Stepwise changes to a minibinder for FAM136A

The target is protein FAM136A from Onchocercidae.

Target sequence: MNFPEKRMKEAVDALIDDIDKSYLREIHKKMFICSSNCYDRSVNRDVVETCVEGCSKPINNATSILQKELDDLQAQLNRCGMTCFDKATQKFGPDPAKYTEIQSKKFDEQLLNCACSCVDDHIKLLPNIRKRVIDSYQRFLK

Starting binder sequence: MSRGGRRRAEREARKEALRNFYEGSLEETKRQTDENVARLRAFRNEMAKSPAATPESDARLDRIIAFLAPLFSVPYDAKKRLMSMAVF

Co-folded model of the target and the binder:
């Protein structure tokens, strides 16, 4: 039995792990170093808190860029899966109560095979997503 | 409200906006997934009304839907992970 959601989940988790280890952890480390330098005893607390907030901008920008790519991926997967469903209903008809046993089995097979293709196609996009994210990081990190 | 109070309120508003961005993304993913699963479930329920439906054919489609539903939610877990890495 093919488990298309597991393959997709593992691929996405691996992408996040790679970006985390390659970029996000260093950005986070720099944020903490920046924040520690904000605690000047000669300024009022409001100045310290404003300084600390400024230090978090790079990590929040980095996570937001990756979040936006995952939003786009989510939209693409939803469209792909529901297109598989729509194609199957168009081929076998809109009223499943009229399906024969053979039609029902073929409908199910087409839907599953199409969903597996959705996974394979979108896993192939992950290297492009990675490149766009890293390019974006390199531009704002300089 | 003092200038210090206003600056603090502005920082808290920016933090809340960022949190709402992440939580809104998660909520939209869940809503879209639930809508798509509901469409698949409605179709499956109509198929079960067929004179040709058997417990085996019903179970087969149920298993396919059970595989598809998590597929629609795969980025959800990844987004939750990213939200935990954000600083508000």
């Amino acid at each position: 039995m093919n488990f298309p959601e597991k393959r997709m989940k593992e691929a996405v988790d691996a992408l996040i792990d790679d970006i985390d280890k390659s970029y996000l952890r260093e950005i986070h480390k720099k944020m903490f170093i920046c924040s520690s330098n904000c605690y000047d005893r000669s300024v009022n607390r409001d100045v310290v808190e404003t300084c600390v907030e400024g230090c978090s901008k790079p990590i929040n920008n980095a996570t937001s860029i990756l979040q936006k790519e995952l939003d786009d991926l989510q939209a693409q997967l939803n469209r792909c899966g529901m297109t598989c469903f729509d194609k199957a209903t168009q081929k076998f008809g809109p009223d499943p109560a009229k399906y024969t046993e053979i039609q029902s089995k073929k409908f199910d097979e087409q839907l599953l095979n199409c969903a597996c293709s959705c996974v394979d196609d979108h896993i192939k996009l992950l290297p492009n997503i990675r490149k766009r994210v890293i390019d974006s990081y390199q531009r704002f990190l300089k | 409200m003092s200038r210090g109070g206003r600056r603090r309120a502005e920082r808290e508003a920016r933090k809340e906006a960022l949190r709402n961005f992440y939580e809104g993304s998660l909520e939209e993913t869940k809503r879209q997934t639930d809508e798509n699963v509901a469409r698949l479930r409605a179709f499956r329920n109509e198929m079960a009304k067929s004179p040709a439906a058997t417990p085996e054919s019903d179970a087969r489609l149920d298993r396919i839907i059970a595989f598809l539903a998590p597929l629609f939610s795969v980025p959800y877990d990844a987004k939750k992970r990213l939200m935990s890495m954000a600083v508000f």

All structures and binding effects here are computed rather than measured, and the predictions may be mistaken.

Step 1. The swaps are S73G and K79Q, both in the binder's second helix. Ser73 has no lasting contact with the target, while Lys79 lies against target Gln67 and Leu70 and forms a salt bridge with Asp71. For this binder, the pair is predicted to be binding-neutral, so the starting design stays. Gly73 is also out of contact. Gln79 keeps the packing and hydrogen-bonds to target Asp71, which suggests that a neutral polar partner can stand in for the charge.

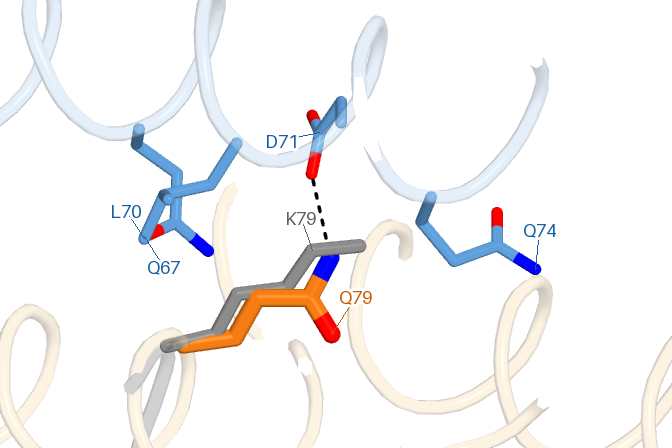
K79Q beside target Gln67, Leu70, Asp71 and Gln74, with the old side chain in gray, the new one in orange and target residues in blue. Here and below, any dashes link polar atoms that lie close in one sampled model; the description keeps to bonds found in a majority of the models.

Step 2. Y22F removes a hydroxyl from the first helix. Binder Tyr22 hydrogen-bonds to target Thr63 and the backbone of Ser64, and rests against Thr63 and Gln67. Taken alone, the Y22F variant may well bind as tightly as the best design so far, by prediction, and it is not kept. Phe22 loses the hydrogen bonds but holds the same packing, so the ring probably matters more than its hydroxyl.

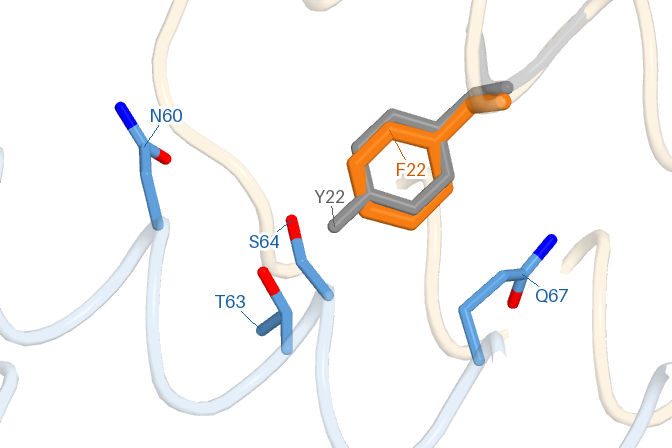
Y22F with target Asn60, Thr63, Ser64 and Gln67.

Step 3. A52Y enlarges a binder loop residue that touches target Thr100, and M85S shortens a second-helix residue that leans on target Asp20. With both included, the binder is expected to track the best design so far closely, and neither is retained. Tyr52 finds no partner beyond target Thr100, and Ser85 only grazes His28. The methionine's contact with an acidic residue appears to be worth little.

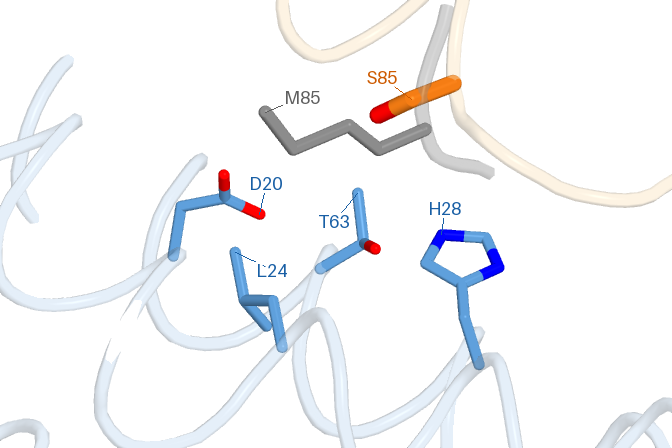
M85S with target Asp20, Leu24, His28 and Thr63.

Step 4. F72Y adds a hydroxyl in the second helix. Binder Phe72 sits against target Asn78, Gly81 and Met82, and its backbone hydrogen-bonds to Gln74. Predicted affinity stays about the same, so Phe72 remains. Tyr72 keeps these contacts except the one with target Met82, and its hydroxyl gains no hydrogen bond to the target. Either aromatic ring seems to fit.

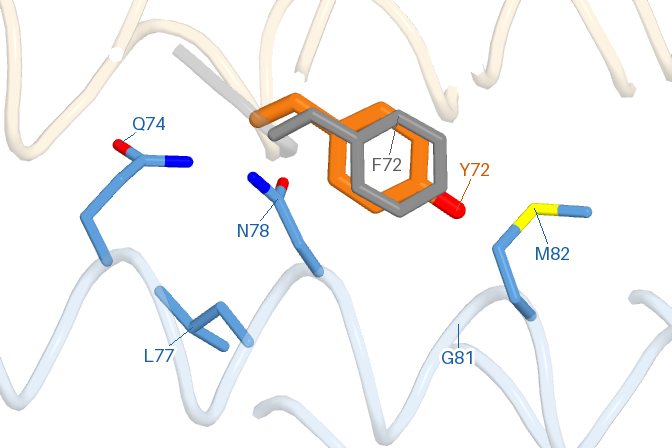
F72Y with target Gln74, Leu77, Asn78, Gly81 and Met82.

Step 5. R11L and L18F both fall in the first helix. Binder Arg11 forms salt bridges with target Asp46 and Glu49, hydrogen-bonds to Thr50 and lies along Glu49 and Glu53. Binder Leu18 touches target Asn60. Relative to the best design so far, the pair seems to disfavor complex formation in the model, and it is dropped. Leu11 retains only the contact with target Glu53, while Phe18 still meets Asn60. Removing a positive charge from an acidic patch is the likelier cause, although the swaps are not tested separately.

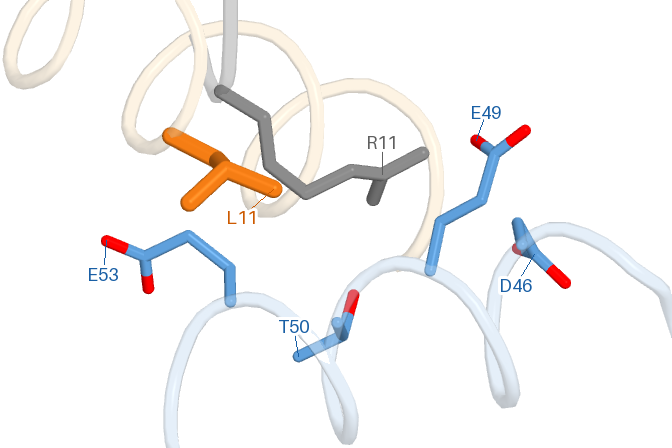
R11L with target Asp46, Glu49, Thr50 and Glu53.

Step 6. L61F and I64M change neighboring hydrophobic residues on the second helix. Binder Leu61 touches target Asp108, and Ile64 touches Asp108 and Leu111. For this binder, the pair is computed to be binding-neutral and is set aside. Phe61 moves over to target Phe107, and Met64 adds Leu112 to the old contacts. This surface appears to accept different hydrophobic shapes without rewarding the extra reach.

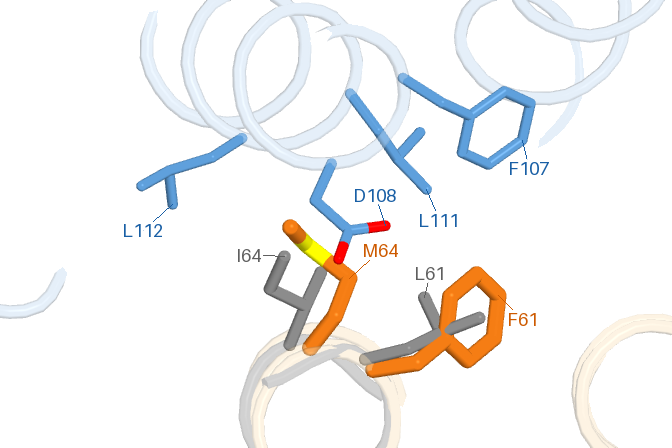
I64M and L61F with target Phe107, Asp108, Leu111 and Leu112.

Step 7. The swaps are M47R, in the first helix, and L71M, in the second. Binder Met47 rests on target Pro96, Tyr99 and Phe107, and Leu71 on target Glu5, Met8 and Val119. The prediction is that this variant may well bind more tightly than the best design so far, and both swaps are carried forward. Arg47 still touches target Pro96, forms a salt bridge with Asp108 and hydrogen-bonds to the backbone of Ser104, while binder Arg60 loses its own hydrogen bond to Ser104. Met71 keeps only target Val119. Arginine's long stem and charged tip plausibly suit this mix of nonpolar and acidic surface, but the gain belongs to the pair.

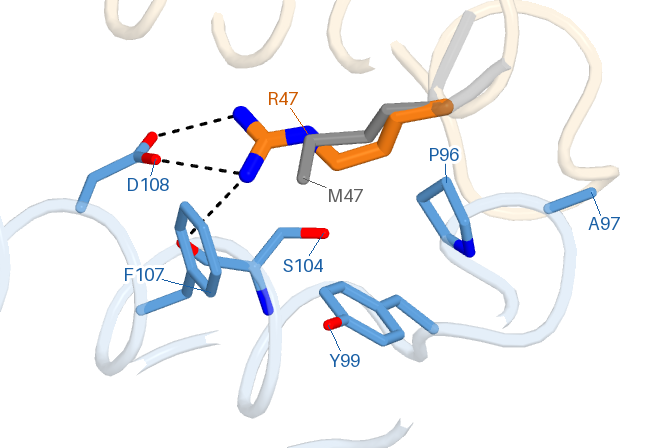
M47R with target Pro96, Ala97, Tyr99, Ser104, Phe107 and Asp108.

Step 8. S57P and L82R both lie in the second helix. Binder Ser57 only brushes target Glu101 and Asp108, while Leu82 nestles against target Leu66, Gln67 and Leu70. With these included, the binder is predicted to underperform the best design so far by a large margin, and both are discarded. The binder shifts on the target, leaving Pro57 without a stable contact and Arg82 just within reach of target Glu53. Binder Arg7 and Arg11 lose their salt bridges to target Asp46, and binder Asp58 ends up near the like-charged target Asp108. A charge forced into a leucine-lined site could explain this, as could a proline disturbing the helix.

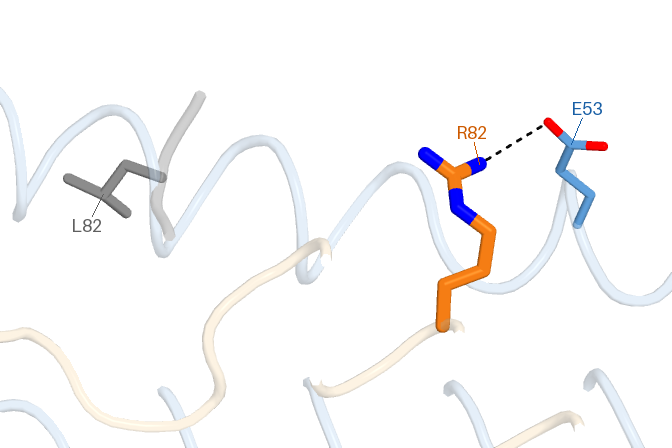
L82R with target Glu53, the old binder overlaid on the new pose.

Step 9. P75L replaces a proline within the second helix, where binder Pro75 touches target Gln74 and Leu77. Predicted affinity for the P75L variant goes up, and it becomes the best design so far. Leu75 reaches target Val12, Leu70 and Leu73 while staying against Gln74. The backbones of binder Met71, Val74 and Leu75 gain hydrogen bonds to target Gln74, and that of binder Phe72 gains one to target Asn78. Leucine probably fills this hydrophobic site more fully, and removing the proline ring may also let the backbone settle against its polar partners.

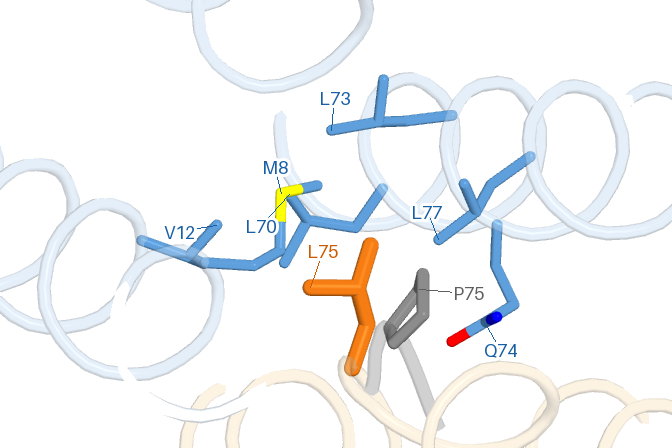
P75L with target Met8, Val12, Leu70, Leu73, Gln74 and Leu77.

Step 10. L40I and M85V put a beta-branched residue in each helix. Binder Leu40 lies against target Met82 and Phe85, and binder Met85 now hydrogen-bonds through its backbone to target His28. Relative to the best design so far, the pair seems to leave modelled complex formation unaffected and is not adopted. Ile40 keeps the same partners, as might be expected of a similar hydrophobe. Val85 touches target Thr63 instead of His28, another sign that this position is permissive.

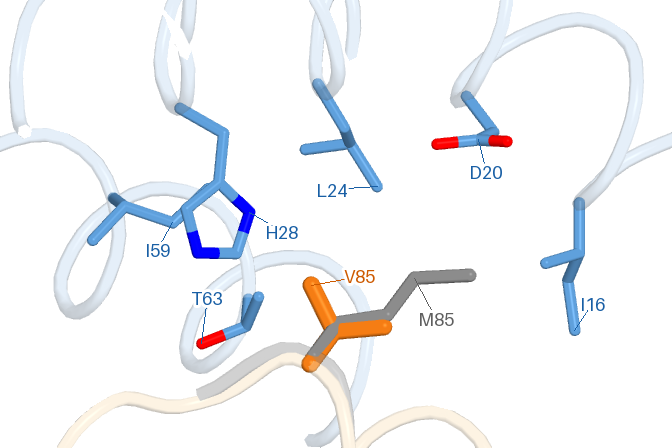
M85V with target Ile16, Asp20, Leu24, His28, Ile59 and Thr63.

Step 11. R39N removes a charge from the first helix, and P70K adds one to the second. Binder Arg39 lies along target Met82 and forms a salt bridge with Asp86, while Pro70 touches target Glu5. For this binder, the pair is predicted to be binding-neutral, so neither stays. Asn39 loses the bridge and hardly reaches target Met82. Lys70 touches target Glu5 without forming a salt bridge. The link to Asp86 may be dispensable, unless the other swap offsets its loss.

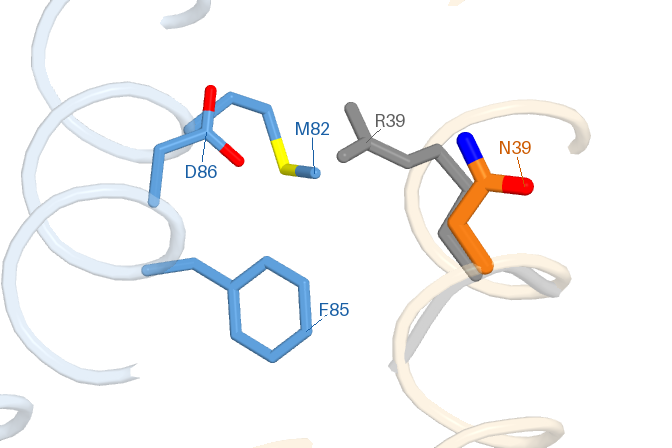
R39N with target Met82, Phe85 and Asp86.

Step 12. F21V and R39T shorten two first-helix side chains. Binder Phe21 spreads across target Ser64, Gln67 and Lys68, and Arg39 meets target Met82 and Asp86. This variant may well match the best design so far in predicted affinity, and it is left behind. Val21 falls out of contact, and Thr39 keeps only target Met82. A second loss of the Asp86 bridge without penalty suggests that it contributes little, and the same may hold for a ring lying on polar residues.

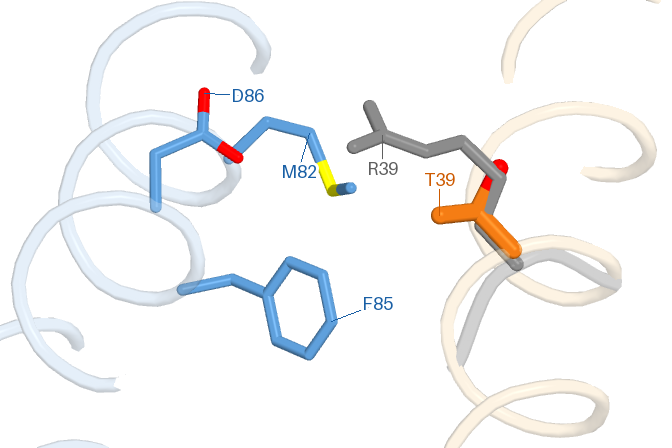
R39T with target Met82, Phe85 and Asp86.

Step 13. S50Y enlarges a residue in the loop between the helices. Binder Ser50 touches target Ala97 and hydrogen-bonds to the backbones of Ala97 and Tyr99. As long as S50Y is included, the binder is expected to stay level with the best design so far, and Ser50 is retained. Tyr50 still touches target Ala97 but gives up the hydrogen bonds, and binder Arg47 loses its bond to target Ser104. The contacts do not explain why these losses cost so little.

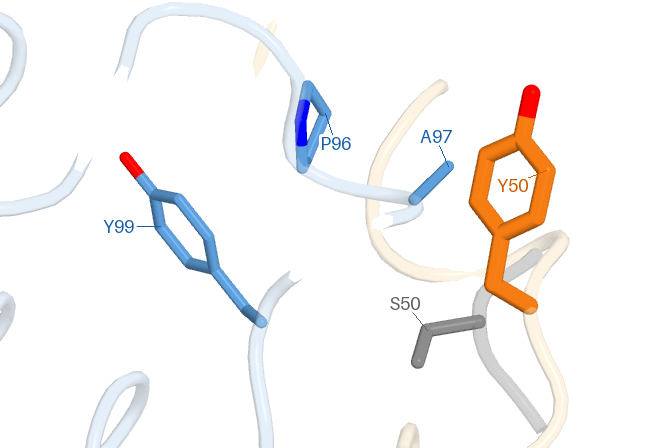
S50Y with target Pro96, Ala97 and Tyr99.

Step 14. L18I falls in the first helix and A86V in the binder's tail. Binder Leu18 rests on target Asn60, and Ala86 skims Asn60 and Thr63. Predicted affinity is essentially unchanged, and the swaps are not kept. Ile18 makes only slight contact with target Asn60, and Val86 is as loosely engaged as the alanine. This polar stretch probably offers little to an aliphatic side chain.

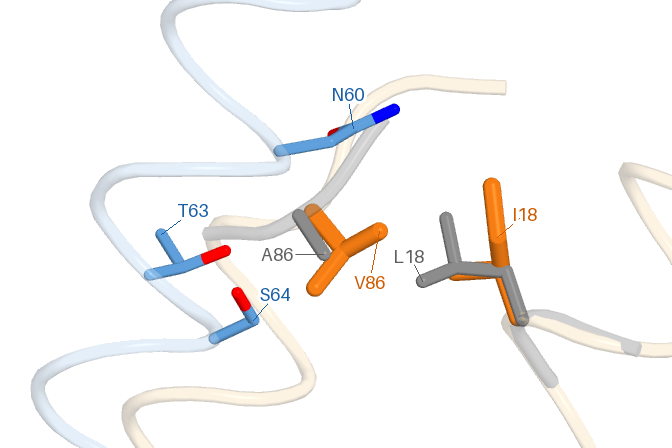
L18I and A86V with target Asn60, Thr63 and Ser64.

Step 15. The swaps are A52G, in the loop, and A78R, in the second helix. Binder Ala52 touches target Thr100, while Ala78 sits at the fringe of target Val12, Asp13, Ile16 and Leu70. Relative to the best design so far, the pair seems to make no difference to computed complex formation and is passed over. Gly52 forms a backbone-to-backbone hydrogen bond with target Tyr99. Arg78 lies against target Lys9, Val12 and Ile16 and forms a salt bridge with Asp13. Repulsion from the positive Lys9 may cancel that benefit.

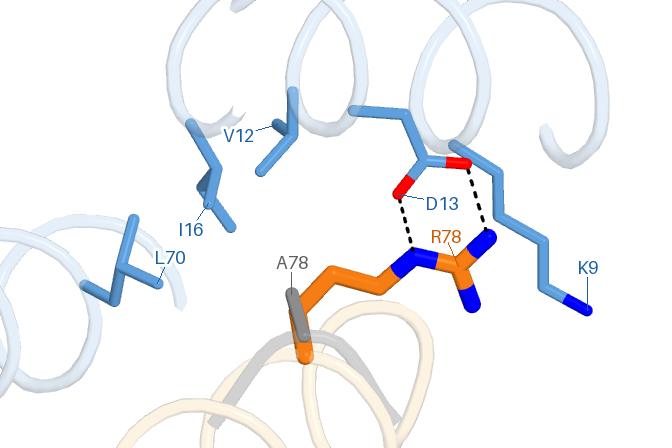
A78R with target Lys9, Val12, Asp13, Ile16 and Leu70.

Step 16. F67L trims a second-helix residue, binder Phe67, which touches target Met1. For this binder, F67L is modelled as binding-neutral and is not carried forward. Leu67 contacts target Met1 and Phe3, so an aliphatic side chain appears to serve as well as a ring at this end of the target.

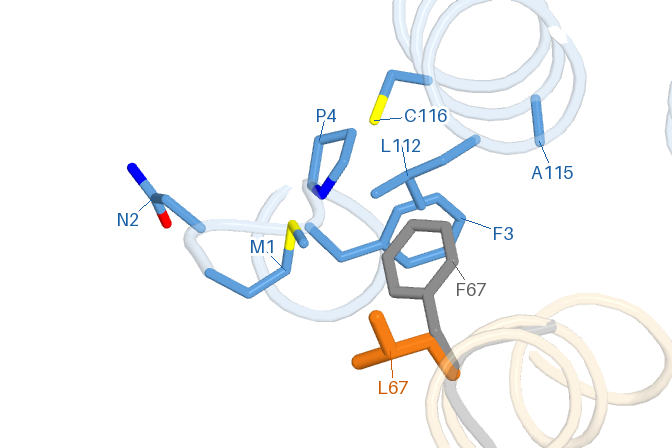
F67L with target Met1, Asn2, Phe3, Pro4, Leu112, Ala115 and Cys116.

Step 17. E46P places a proline late in the first helix, where binder Glu46 leans on target Pro96. Taken alone, the E46P variant may well bind less tightly than the best design so far, according to the prediction, and it is rejected. Pro46 makes no persistent contact. Binder Phe43 loses target Tyr99 and Phe107 and picks up Pro94, and binder Arg39 loses its bridge to target Asp86. Proline cannot donate a helical backbone hydrogen bond, so it probably distorts the turn that positions Phe43.

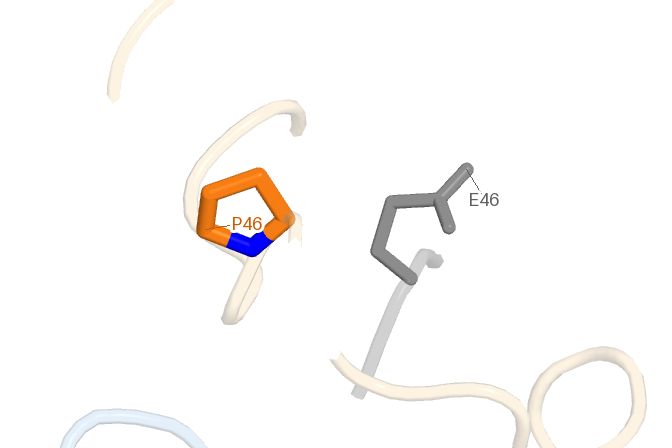
E46P with the old binder overlaid on the new pose and no target residue near enough to draw.

Step 18. The swaps are E46M, in the first helix, and R81N, in the second. Binder Glu46 touches target Pro96, and Arg81 lies against target Ile16 and forms a salt bridge with Asp17. With both included, the binder is predicted to track the best design so far closely, and neither is adopted. Met46 keeps target Pro96, while Asn81 loses the bridge and only grazes Ile16. Since methionine is tolerated, the penalty in step 17 more likely comes from proline's backbone than from losing glutamate's charge.

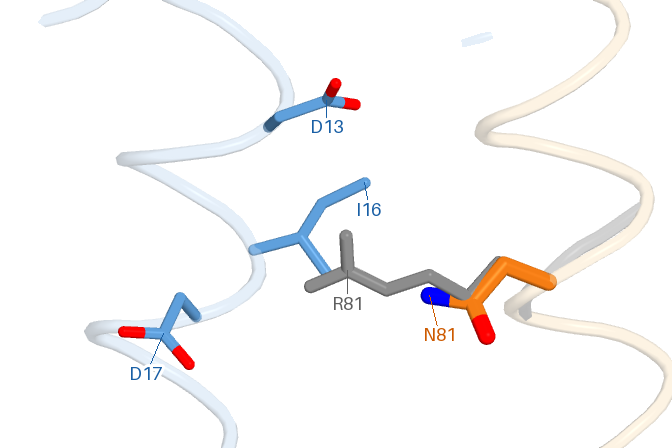
R81N with target Asp13, Ile16 and Asp17.

Step 19. R81K keeps the positive charge of binder Arg81, which meets target Ile16 and Asp17. Predicted affinity for the R81K variant stays about the same, so Arg81 remains. Lys81 holds no consistent contact with the target. Together with the asparagine result, this suggests that binding depends little on this side chain.

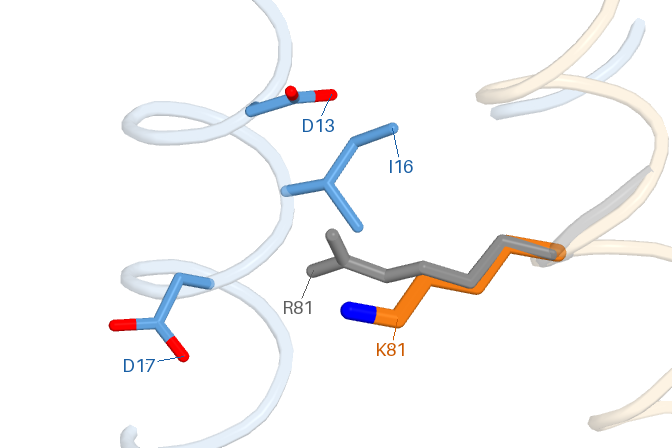
R81K with target Asp13, Ile16 and Asp17.

The best design overall comes from step 9 and carries M47R, L71M and P75L. Its interface is modelled with confidence, and it is predicted to bind far better than the starting design.

Final binder sequence: MSRGGRRRAEREARKEALRNFYEGSLEETKRQTDENVARLRAFRNERAKSPAATPESDARLDRIIAFLAPMFSVLYDAKKRLMSMAVF

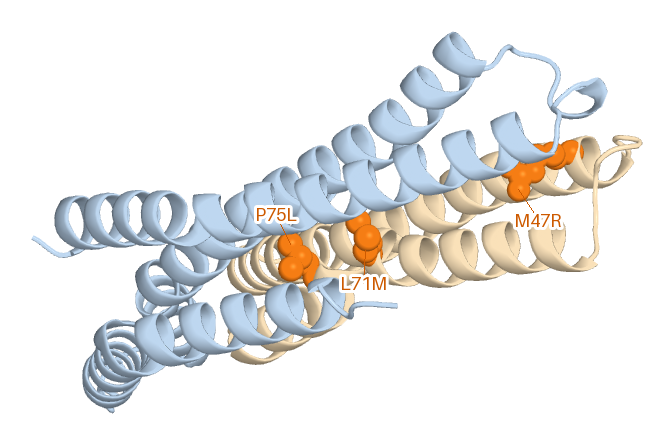
The whole final complex, with the target in pale blue, the binder in pale orange and the side chains that differ from the start as orange spheres.

The predictions favor a hydrophobic core on the binder's second helix, with polar anchors along the first. The clearest preference is for leucine over proline at binder position 75, facing target Val12, Leu70 and Leu73, with the nearby binder backbone hydrogen-bonded to target Gln74 and Asn78. Binder Arg47, reaching target Ser104 and Asp108, is favored together with Met71. The predictions also support keeping binder Leu82 against target Leu66 and Leu70, and binder Arg11 at the acidic patch of target Asp46 and Glu49, though each is changed only as part of a pair. Binder Phe43 appears to help by resting against target Tyr99 and Phe107, but is never swapped itself.

Either aromatic ring tried is accepted at binder positions 22 and 72, and alternative hydrophobes fit at 40, 61, 64 and 67. Positions 21, 39, 50, 52, 81 and 85 are more permissive, and the salt bridges to target Asp17 and Asp86 seem optional. The predictions argue against proline at binder position 46 and, less directly, against proline at 57, a charge at 82 and a hydrophobic replacement for Arg11.